Student: What chemical problem does this site pose for a binder?

Tutor: It asks for two things at once. The middle is a strand face rich in aromatic and aliphatic side chains, which calls for nonpolar partners. Around it run loops with charges of both signs, where a misplaced charge or a lost polar partner could be costly. The target is the head decoration protein from Lactobacillaceae. Structures and outcomes alike are computed here, not measured, so whether any of these designs really binds is unknown.

Student: Here are the two chains, starting with the target.

Target sequence: MIETFGGTTQVLGNVMNKVAFPVQLNDAGITADANGKKIIPAGTPVGGAVDALQDETAVLGKVDDETAQGILEHDVDVTSGQGNGTLIVWGFVNELRIKDVTISDAVKTALKGRVTFIKRNPM

Starting minibinder: SYKLKKIFNFVEDNLEKFNKKFLEIYEKASEELKEELEHKQYELAKLVKFFLEQYREKKKNKLSNTKILKYIAKQILKEQKYILDFYDKKVNQ

The two are predicted to dock like this:
């Protein structure tokens, strides 16, 4: 029996390497779930007034517009108001592996030269 | 500064062009050739990460000298061209 690992890179869906940086996330626009947890799902575009590439102290939040700076690699728990995440800034992201987020054209335009969205069948 | 932003935008535009063509080649490739392409993309990703780290450091410290960034950008472009030219040929043999 051969199983495809649905693990670390397959949630964001590319078999190729990416460039990613640690980032802080706020809870803006995130509602608590039935268990009282605030979770920003993997694949969510994030941005903010401060460019995370210029300032390590940047705190980003969920966006769906041209201010997106990158894509979250993993789910981030922001229940306490802020959480630690990993921001993909260059690579390929499989849109079909993003379960809880729709990537708008404005986000795709904002990330044009850094993140390329693909649609590959999940394994 | 303006010089730093200009070289960043240049690299960003070339990365977009690279990603599109690379994907076309990758989708045509045999499984064995895909492994080679993934390794080459891994090597390129290290250069891109190094470029972005140097860019971030210069912005953080308000430095305007772009010599090392230009050098890294040239190496990125050279590697991009090699990958695309060589592997496009291989998938179309």
């Amino acid at each position: 029996m051969i199983e495809t690992f649905g693990g670390t890179t397959q949630v964001l869906g590319n078999v190729m390497n990416k460039v990613a940086f640690p980032v802080q996330l706020n809870d803006a626009g995130i509602t608590a779930d039935a268990n009282g947890k605030k979770i920003i799902p993997a694949g969510t575009p994030v941005g903010g007034a401060v460019d995370a590439l210029q300032d390590e102290t940047a705190v980003l939040g969920k966006v769906d517009d041209e201010t997106a700076q990158g894509i979250l690699e993993h789910d981030v728990d922001v229940t306490s108001g802020q959480g630690n995440g990993t921001l993909i800034v260059w690579g390929f992201v499989n849109e079909l592996r993003i379960k809880d987020v729709t990537i708008s054209d404005a986000v795709k335009t904002a990330l044009k030269g850094r993140v390329t969205f693909i649609k590959r069948n999940p394994m | 500064s303006y010089k730093l932003k200009k070289i960043f935008n240049f690299v960003e535009d070339n990365l977009e062009k690279f990603n599109k063509k690379f994907l076309e080649i990758y989708e045509k490739a045999s499984e064995e050739l895909k492994e080679e392409l993934e390794h080459k993309q891994y090597e390129l990703a290290k250069l891109v990460k190094f470029f972005l780290e140097q860019y971030r450091e210069k912005k953080k410290n308000k430095l305007s000298n772009t010599k090392i960034l230009k050098y890294i950008a040239k190496q990125i472009l050279k590697e991009q061209k090699y990958i695309l030219d060589f592997y496009d040929k291989k998938v179309n043999q």

Where does the binder sit?

Tutor: Two of its helices cover the site. In the model, binder L15, L44, A45 and V48 surround target W90, while F22 and N19 meet target F92. Binder E12 pairs with target R114, and R56 reaches the loop at target L53. This is the first working design.

Student: The first candidate carries E16->W and F22->Y in the first helix, and V48->Q and E53->L in the second. How does it do?

Tutor: It is a far poorer predicted binder, so the working design stands. Before the change, E16 lies against target K112 and G113, F22 against F92, V48 against V19 and W90, and E53 against F21. The new model settles on no reliable placement, so there are no new contacts to compare. One plausible factor is polarity: Q48 puts an amide where a nonpolar side chain met W90. The four mutations can't be separated.

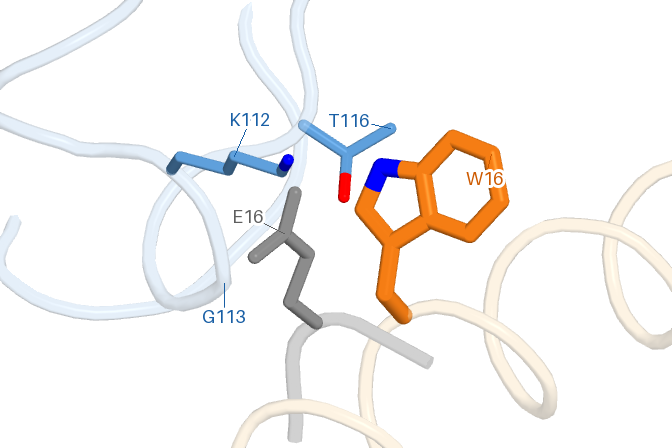
E16->W in close-up, with the old side chain in gray, the new one in orange and target K112, G113 and T116 in blue. In every panel, a dashed line is a polar contact in that particular model; the text goes by what most predictions agree on, which may be fewer bonds.

Student: Next come A29->T and S30->D in a loop, H39->K in the second helix, and S64->K in another loop. What happens?

Tutor: The modelled interaction gets stronger, and all four mutations carry forward. The contacts don't say why: none of these positions steadily touches the target before or after. The one listed difference is a loss, the hydrogen bond from binder Q41 to the backbone of target N17. The gain belongs to the set, not to any one member.

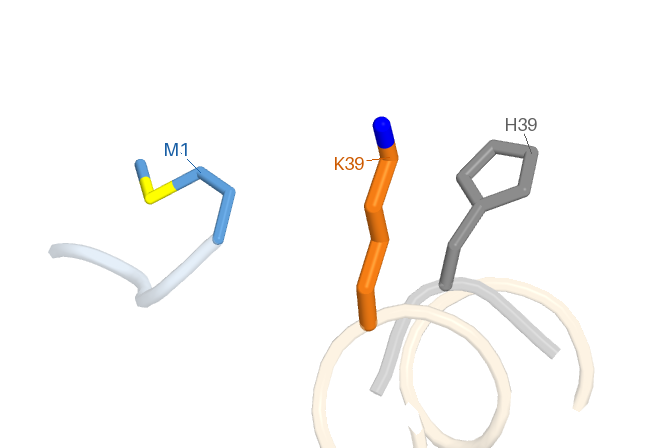
H39->K in close-up, with target M1 drawn.

Student: Now E12->I and L15->S in the first helix, with A45->M in the second. Does that help?

Tutor: Yes, this is expected to be a far stronger binder, and I12, S15 and M45 join the working design. E12 gives up its salt bridge with target R114, but I12 now lies against W90, G113 and R114. S15 keeps only a marginal touch on W90, where L15 had packed. M45 reaches N17, K18, V19 and W90, whereas A45 met W90 alone. The binder also shifts, bringing F8 and V11 onto W90, while E31 and E38 lose salt bridges with target R120. The likely gain is more nonpolar cover around W90, though the shares of the three mutations stay unknown.

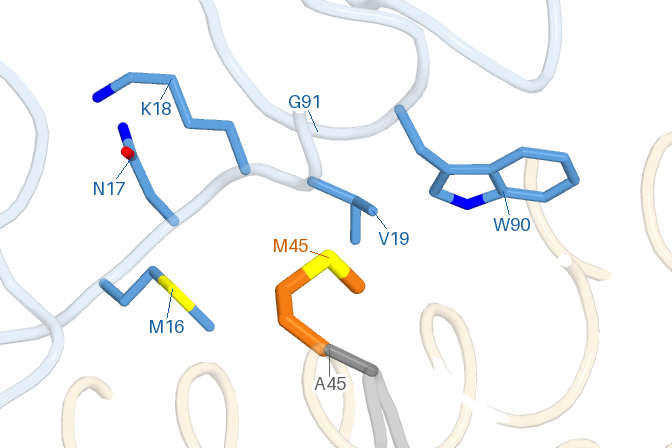
A45->M in close-up, with target N17, K18, V19 and W90 among the residues drawn.

Student: The next candidate has N19->R and Y26->F in the first helix and L52->Y in the second. Where does it land?

Tutor: Far below the working design, as a much weaker expected binder, so nothing carries over. Yet contacts are added. R19 still meets target F92 and T116, and gains hydrogen bonds to the backbone of G113 and R114. Y52 gains one to the backbone of V89. On the other side, F26 loses Y26's contacts with L12 and R120, the binder shifts, F8 and V11 leave W90, and E16 loses a salt bridge with K112. Perhaps the new polar contacts don't repay that lost cover, but the contacts alone don't settle it.

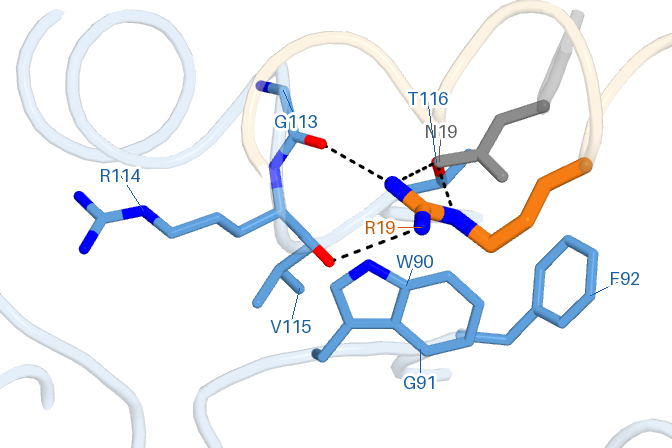
N19->R in close-up, with target F92, G113, R114 and T116 among the residues drawn.

Student: What about three second-helix mutations, M45->A, V48->I and K59->I?

Tutor: The modelled interaction gets weaker, and the working design keeps M45, V48 and K59. A45 is left with a faint touch on target N17 and V19, where M45 had covered N17, K18, V19 and W90. I48 still meets V19 and W90, and I59 still meets Q54. Elsewhere, F8 comes away from W90 and R114, while S15 moves onto W90. The short alanine side chain is the likeliest weakness, since the other two keep their contacts.

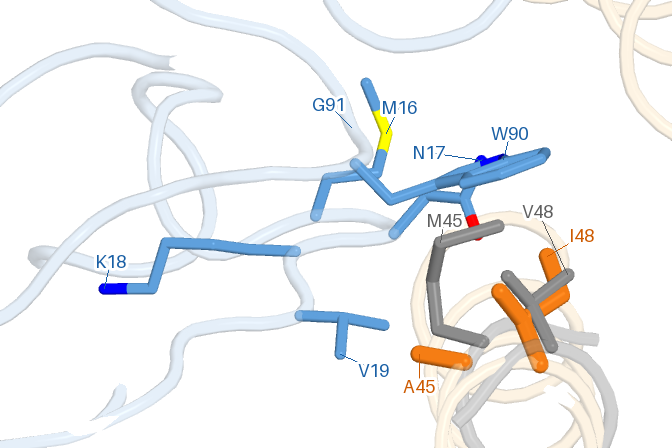
M45->A and V48->I in close-up, with target N17, K18, V19 and W90 among the residues drawn.

Student: Then F8->Q in the first helix, with E38->I and V48->A in the second?

Tutor: This is a far poorer predicted binder, and the working design stays. F8 had been lying on target L53, W90 and R114, E38 on L12, and V48 on V19 and W90. The model of the variant gives no dependable placement, so what replaces those contacts is unknown. Both Q8 and A48 offer less nonpolar surface near W90, which may contribute.

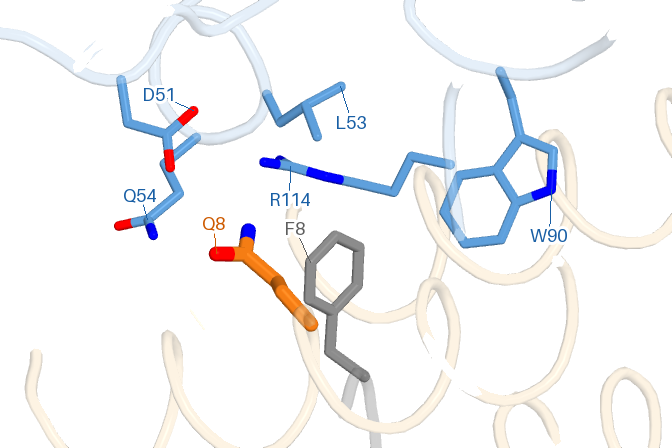
F8->Q in close-up, the variant laid onto the earlier design's pose, with target L53, W90 and R114 among the residues drawn.

Student: Four in the second helix now: E38->Q, K39->V, Y42->F and K49->G. Better or worse?

Tutor: Worse: it is expected to be a weaker binder and is set aside. G49 has no side chain, and K49's packing against target V19 fades to a trace. F42 moves from M16 to N17, and Q38 trades L12 for slight contact with M16 and N17. Position 39 touches nothing steadily in either version. Y26 also loses R120, and E53 loses F21. Lost side-chain cover at position 49 is one candidate cause among several.

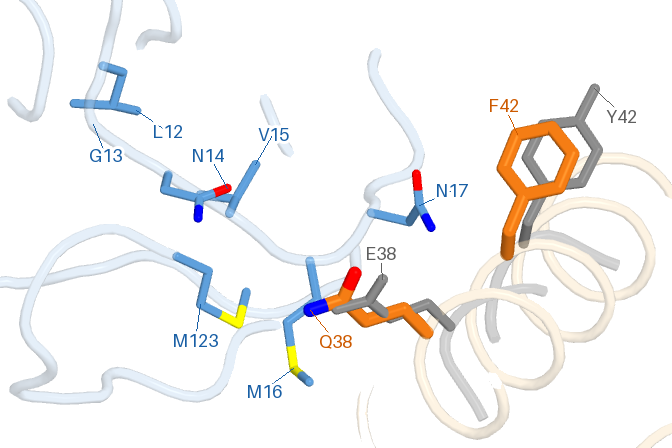
E38->Q and Y42->F in close-up, with target L12, M16 and N17 among the residues drawn.

Student: Y42->F returns, this time with M45->A and R56->K, all in the second helix. How does that set fare?

Tutor: The modelled interaction gets far weaker, and none of the three is kept. A45 again has only slight contact, here with target N17, K18 and V19, and W90 is lost. K56 still lies on F21 and L53 but gives up R56's contact with E56 and its hydrogen bond to the backbone of A52. Binder K60 picks up E56, while F8 leaves W90. Lysine keeps the positive charge, so charge alone doesn't seem to replace what arginine does here.

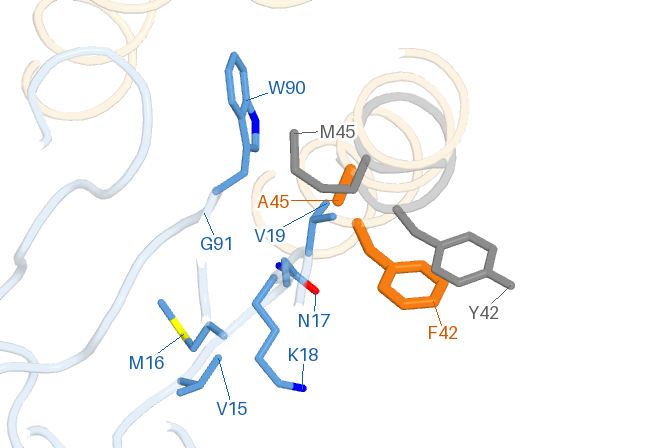
M45->A and Y42->F in close-up, with target M16, N17, V19 and W90 among the residues drawn.

Student: Next, I12->F, F22->H and E27->F in the first helix, plus Y42->E in the second?

Tutor: A far weaker binder is expected, so the working design is unchanged. F12 keeps target W90 and R114 but loses G113. H22 drops the contact with F92. F27 packs against I118, R120 and M123, but the salt bridge between E27 and R120 is gone. E42 still meets M16. N19 also loses its hydrogen bond to T116, and F8 its place on W90. A lost charge pair and a lost aromatic contact are both reasonable suspects.

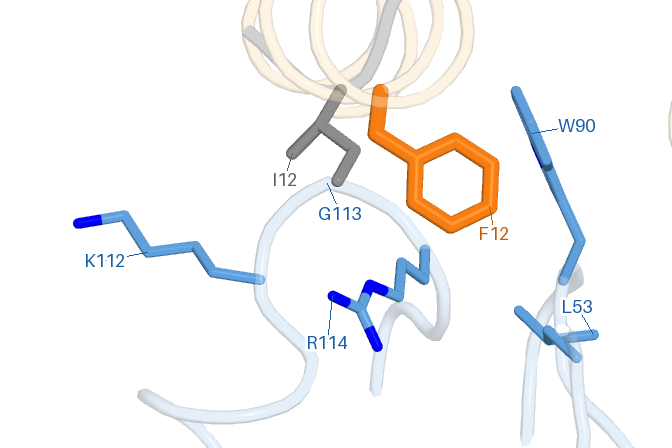
I12->F in close-up, with target W90, G113 and R114 among the residues drawn.

Student: And E38->F, K39->M and E53->V, again in the second helix?

Tutor: This one is a poorer predicted binder, and the working design holds. F38 leaves target L12, packs against R120 and makes a hydrogen bond to N17 through its own backbone. M39 still has no steady contact, and V53 stays on F21 as E53 did. Nothing in these contacts accounts for the drop.

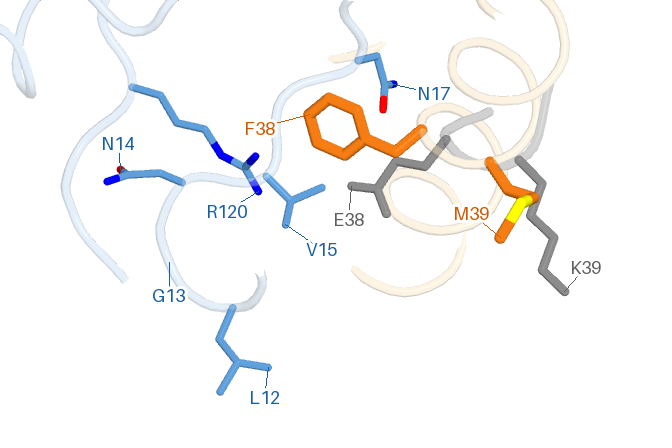
E38->F and K39->M in close-up, with target L12, N17 and R120 among the residues drawn.

Student: Now F8->L in the first helix, with E31->D and K59->I in the second. What do the predictions say?

Tutor: The modelled interaction gets stronger, so L8, D31 and I59 enter the working design. L8 touches only target W90, where F8 also met L53 and R114. D31 has no steady contact, as before, and I59 sits on Q54 just as K59 did. Fewer contacts go with a better prediction here, and the contacts don't explain it. K59->I was also part of a weaker set earlier, so its own effect is unclear.

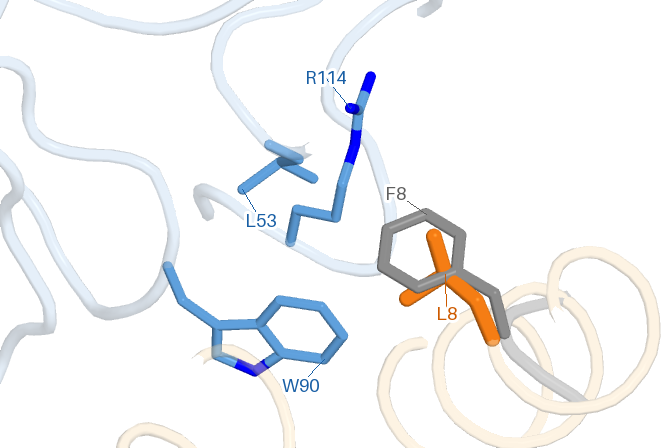
F8->L in close-up, with target L53, W90 and R114 drawn.

Student: What of S15->V and Y26->I in the first helix, with E38->W and R56->Y in the second?

Tutor: It is a far poorer predicted binder, and the working design remains. S15, Y26 and E38 had only light contact with the target, but R56 was busy: it lay on F21, L53, Q54 and E56 and hydrogen-bonded to the backbone of A52. The variant's placement is too uncertain to read. Tyrosine lacks arginine's positive charge beside E56, which may matter.

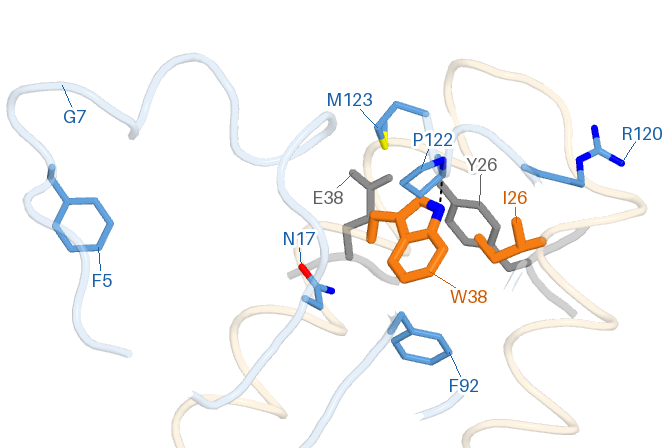
E38->W and Y26->I in close-up, with target F5, N17, R120 and M123 among the residues drawn.

Student: Then K5->S and F22->L in the first helix, and I59->H in the second?

Tutor: The predicted binding is about the same, and the working design keeps K5, F22 and I59. S5 loses a slight contact with target Q54. L22 still packs against F92, and H59 still meets Q54, though Q41 comes off F92. A nonpolar side chain at 22 seems tolerable in this set, even without an aromatic ring.

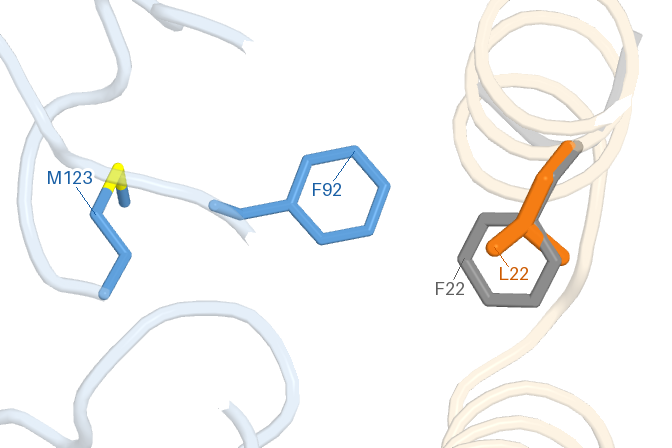
F22->L in close-up, with target F92 and M123 drawn.

Student: Four second-helix mutations follow: K49->M, L52->F, Y55->T and R56->N. What is their effect?

Tutor: The modelled interaction becomes far weaker, and all four are dropped. The binder shifts. M49 moves from target V19 to V89 and W90, F52 leaves F21 and W90 for R114, and T55 loses L53 and Q54. N56 gives up R56's whole set of contacts for a hydrogen bond to D51. L8, V11 and I12 all leave W90, although D13 gains a salt bridge with K112. Asparagine is shorter than arginine and uncharged, a likely part of the loss.

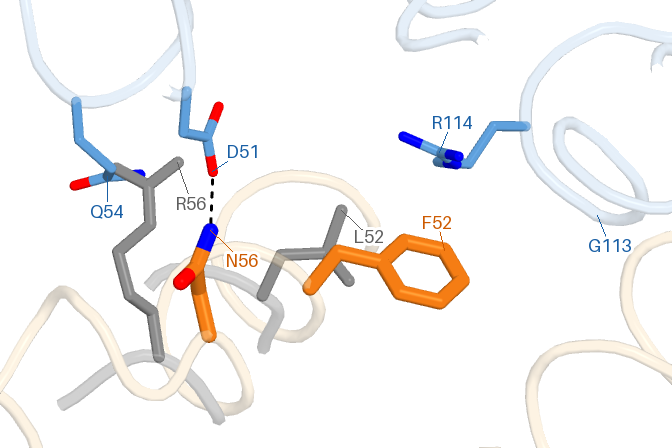
R56->N and L52->F in close-up, the old binder laid onto the new pose, with target D51, Q54, G113 and R114 drawn.

Student: How about I12->Q and L23->F in the first helix, with V48->Q in the second?

Tutor: This is expected to be a far weaker binder, so I12, L23 and V48 stay. Q12 keeps target R114 but loses W90 and G113. Q48 keeps W90 but loses V19. F23 still meets F92 and I118. L8 also leaves W90, and Q41 leaves F92. Two polar amides replacing nonpolar side chains near W90 probably hurt.

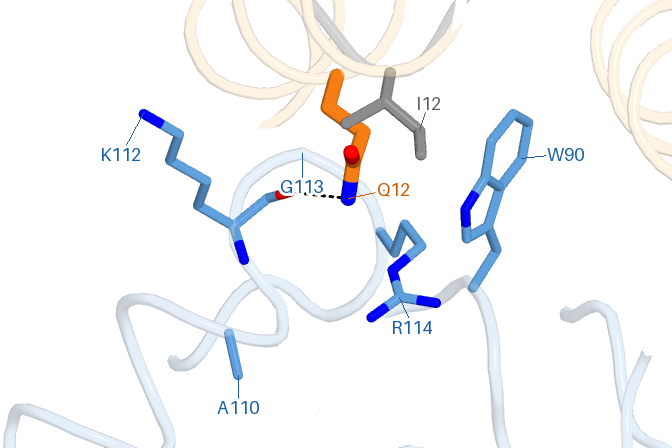
I12->Q in close-up, with target W90, G113 and R114 among the residues drawn.

Student: Next, E16->W and Y26->I in the first helix, with Q41->R in the second?

Tutor: Again the candidate is a far poorer predicted binder, and nothing is carried forward. W16 still touches target K112 but not G113, I26 keeps its light touch on R120, and R41 stays on F92. The binder shifts, so L8 leaves W90, and M45 and V48 leave V19. Losing E16's negative charge beside K112 may contribute.

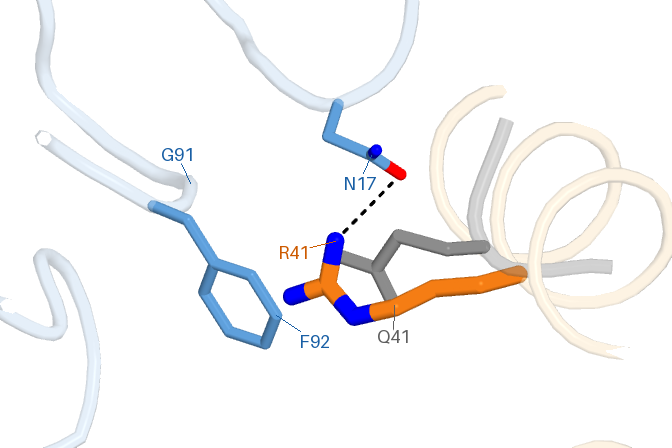
Q41->R in close-up, with target N17, G91 and F92 drawn.

Student: What if L8->W and L23->V in the first helix join V48->Y in the second?

Tutor: The modelled interaction gets far weaker, leaving the working design as it was. W8 gains target L53 and R114 while keeping W90, so a larger contact doesn't rescue this set. V23 loses F92 and only grazes T116 and I118. Y48 keeps W90 but loses V19, M45 also leaves V19, and E53 leaves F21. Valine is smaller than leucine, which fits the thinner contact at 23.

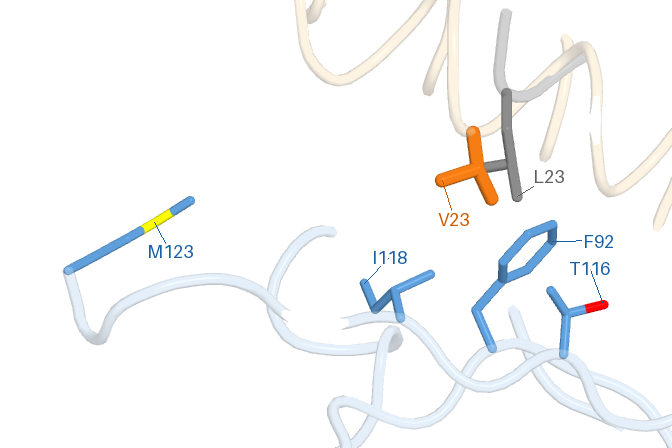
L23->V in close-up, with target F92, T116 and I118 among the residues drawn.

Student: And V11->T, L23->N and Y26->W, all in the first helix?

Tutor: It is a far weaker expected binder, and the working design is kept. T11 still lies on target W90, and W26 packs more firmly against R120. N23, however, has only slight contact with F92, T116 and I118. L8 leaves W90 and M45 leaves V19, though Q41 gains a hydrogen bond to N17. A polar asparagine on this nonpolar patch is a sensible suspect, not a proven one.

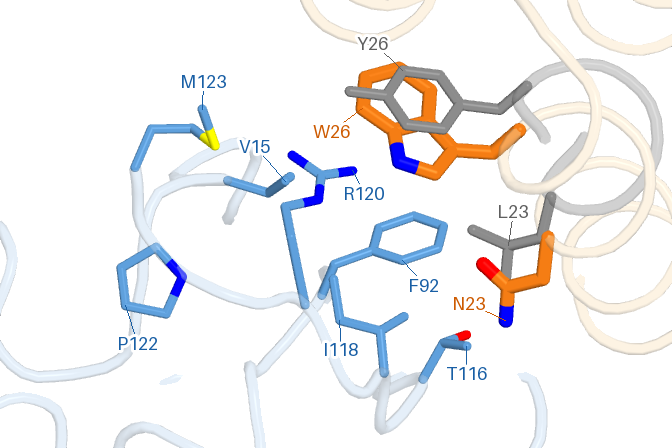
L23->N and Y26->W in close-up, with target F92, T116, I118 and R120 among the residues drawn.

Student: So which design is best overall?

Tutor: The one that took in F8->L, E31->D and K59->I, on top of the seven mutations accepted earlier. It is a far better predicted binder than the start.

Final design: SYKLKKILNFVIDNSEKFNKKFLEIYEKTDDELKEELEKKQYELMKLVKFFLEQYREKIKNKLKNTKILKYIAKQILKEQKYILDFYDKKVNQ

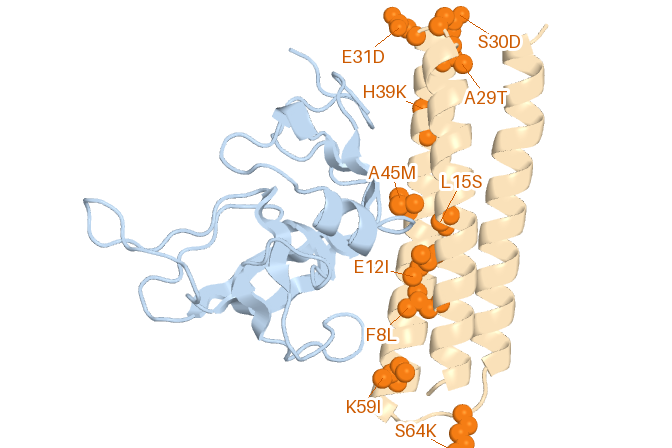
The whole final complex, with the target in pale blue, the binder in pale orange and the side chains that differ from the start as orange spheres.

Student: What, then, does this target want from a binder?

Tutor: The predictions favor a nonpolar cluster around target W90, built from binder L8, V11, I12, M45 and V48. Position 45 wants a long nonpolar side chain: methionine arrives in a much stronger set, and both sets with alanine weaken. At 48, valine outlasts glutamine, alanine, tyrosine and even isoleucine, though always in mixed sets.

Beside that cluster, L23 covers target F92 and I118, and phenylalanine, valine and asparagine there all come in weaker sets. F22 also serves F92. Leucine is tolerated in its place, while the sets with tyrosine or histidine do worse.

At the rim, the predictions favor keeping charge and polarity where they have partners: E16 by target K112, E27 with R120, N19 with T116, and R56 by E56 and the backbone of A52. Lysine, tyrosine and asparagine at 56 all belong to far weaker sets.

What to avoid is polar side chains facing W90, shortened ones at 45, and the loss of R56. Nor should contacts simply be counted: R19 and W8 both add some in sets that weaken, while L8 makes fewer than F8 in a set that improves. Because the mutations came in groups, these are leanings to test one at a time, not settled rules.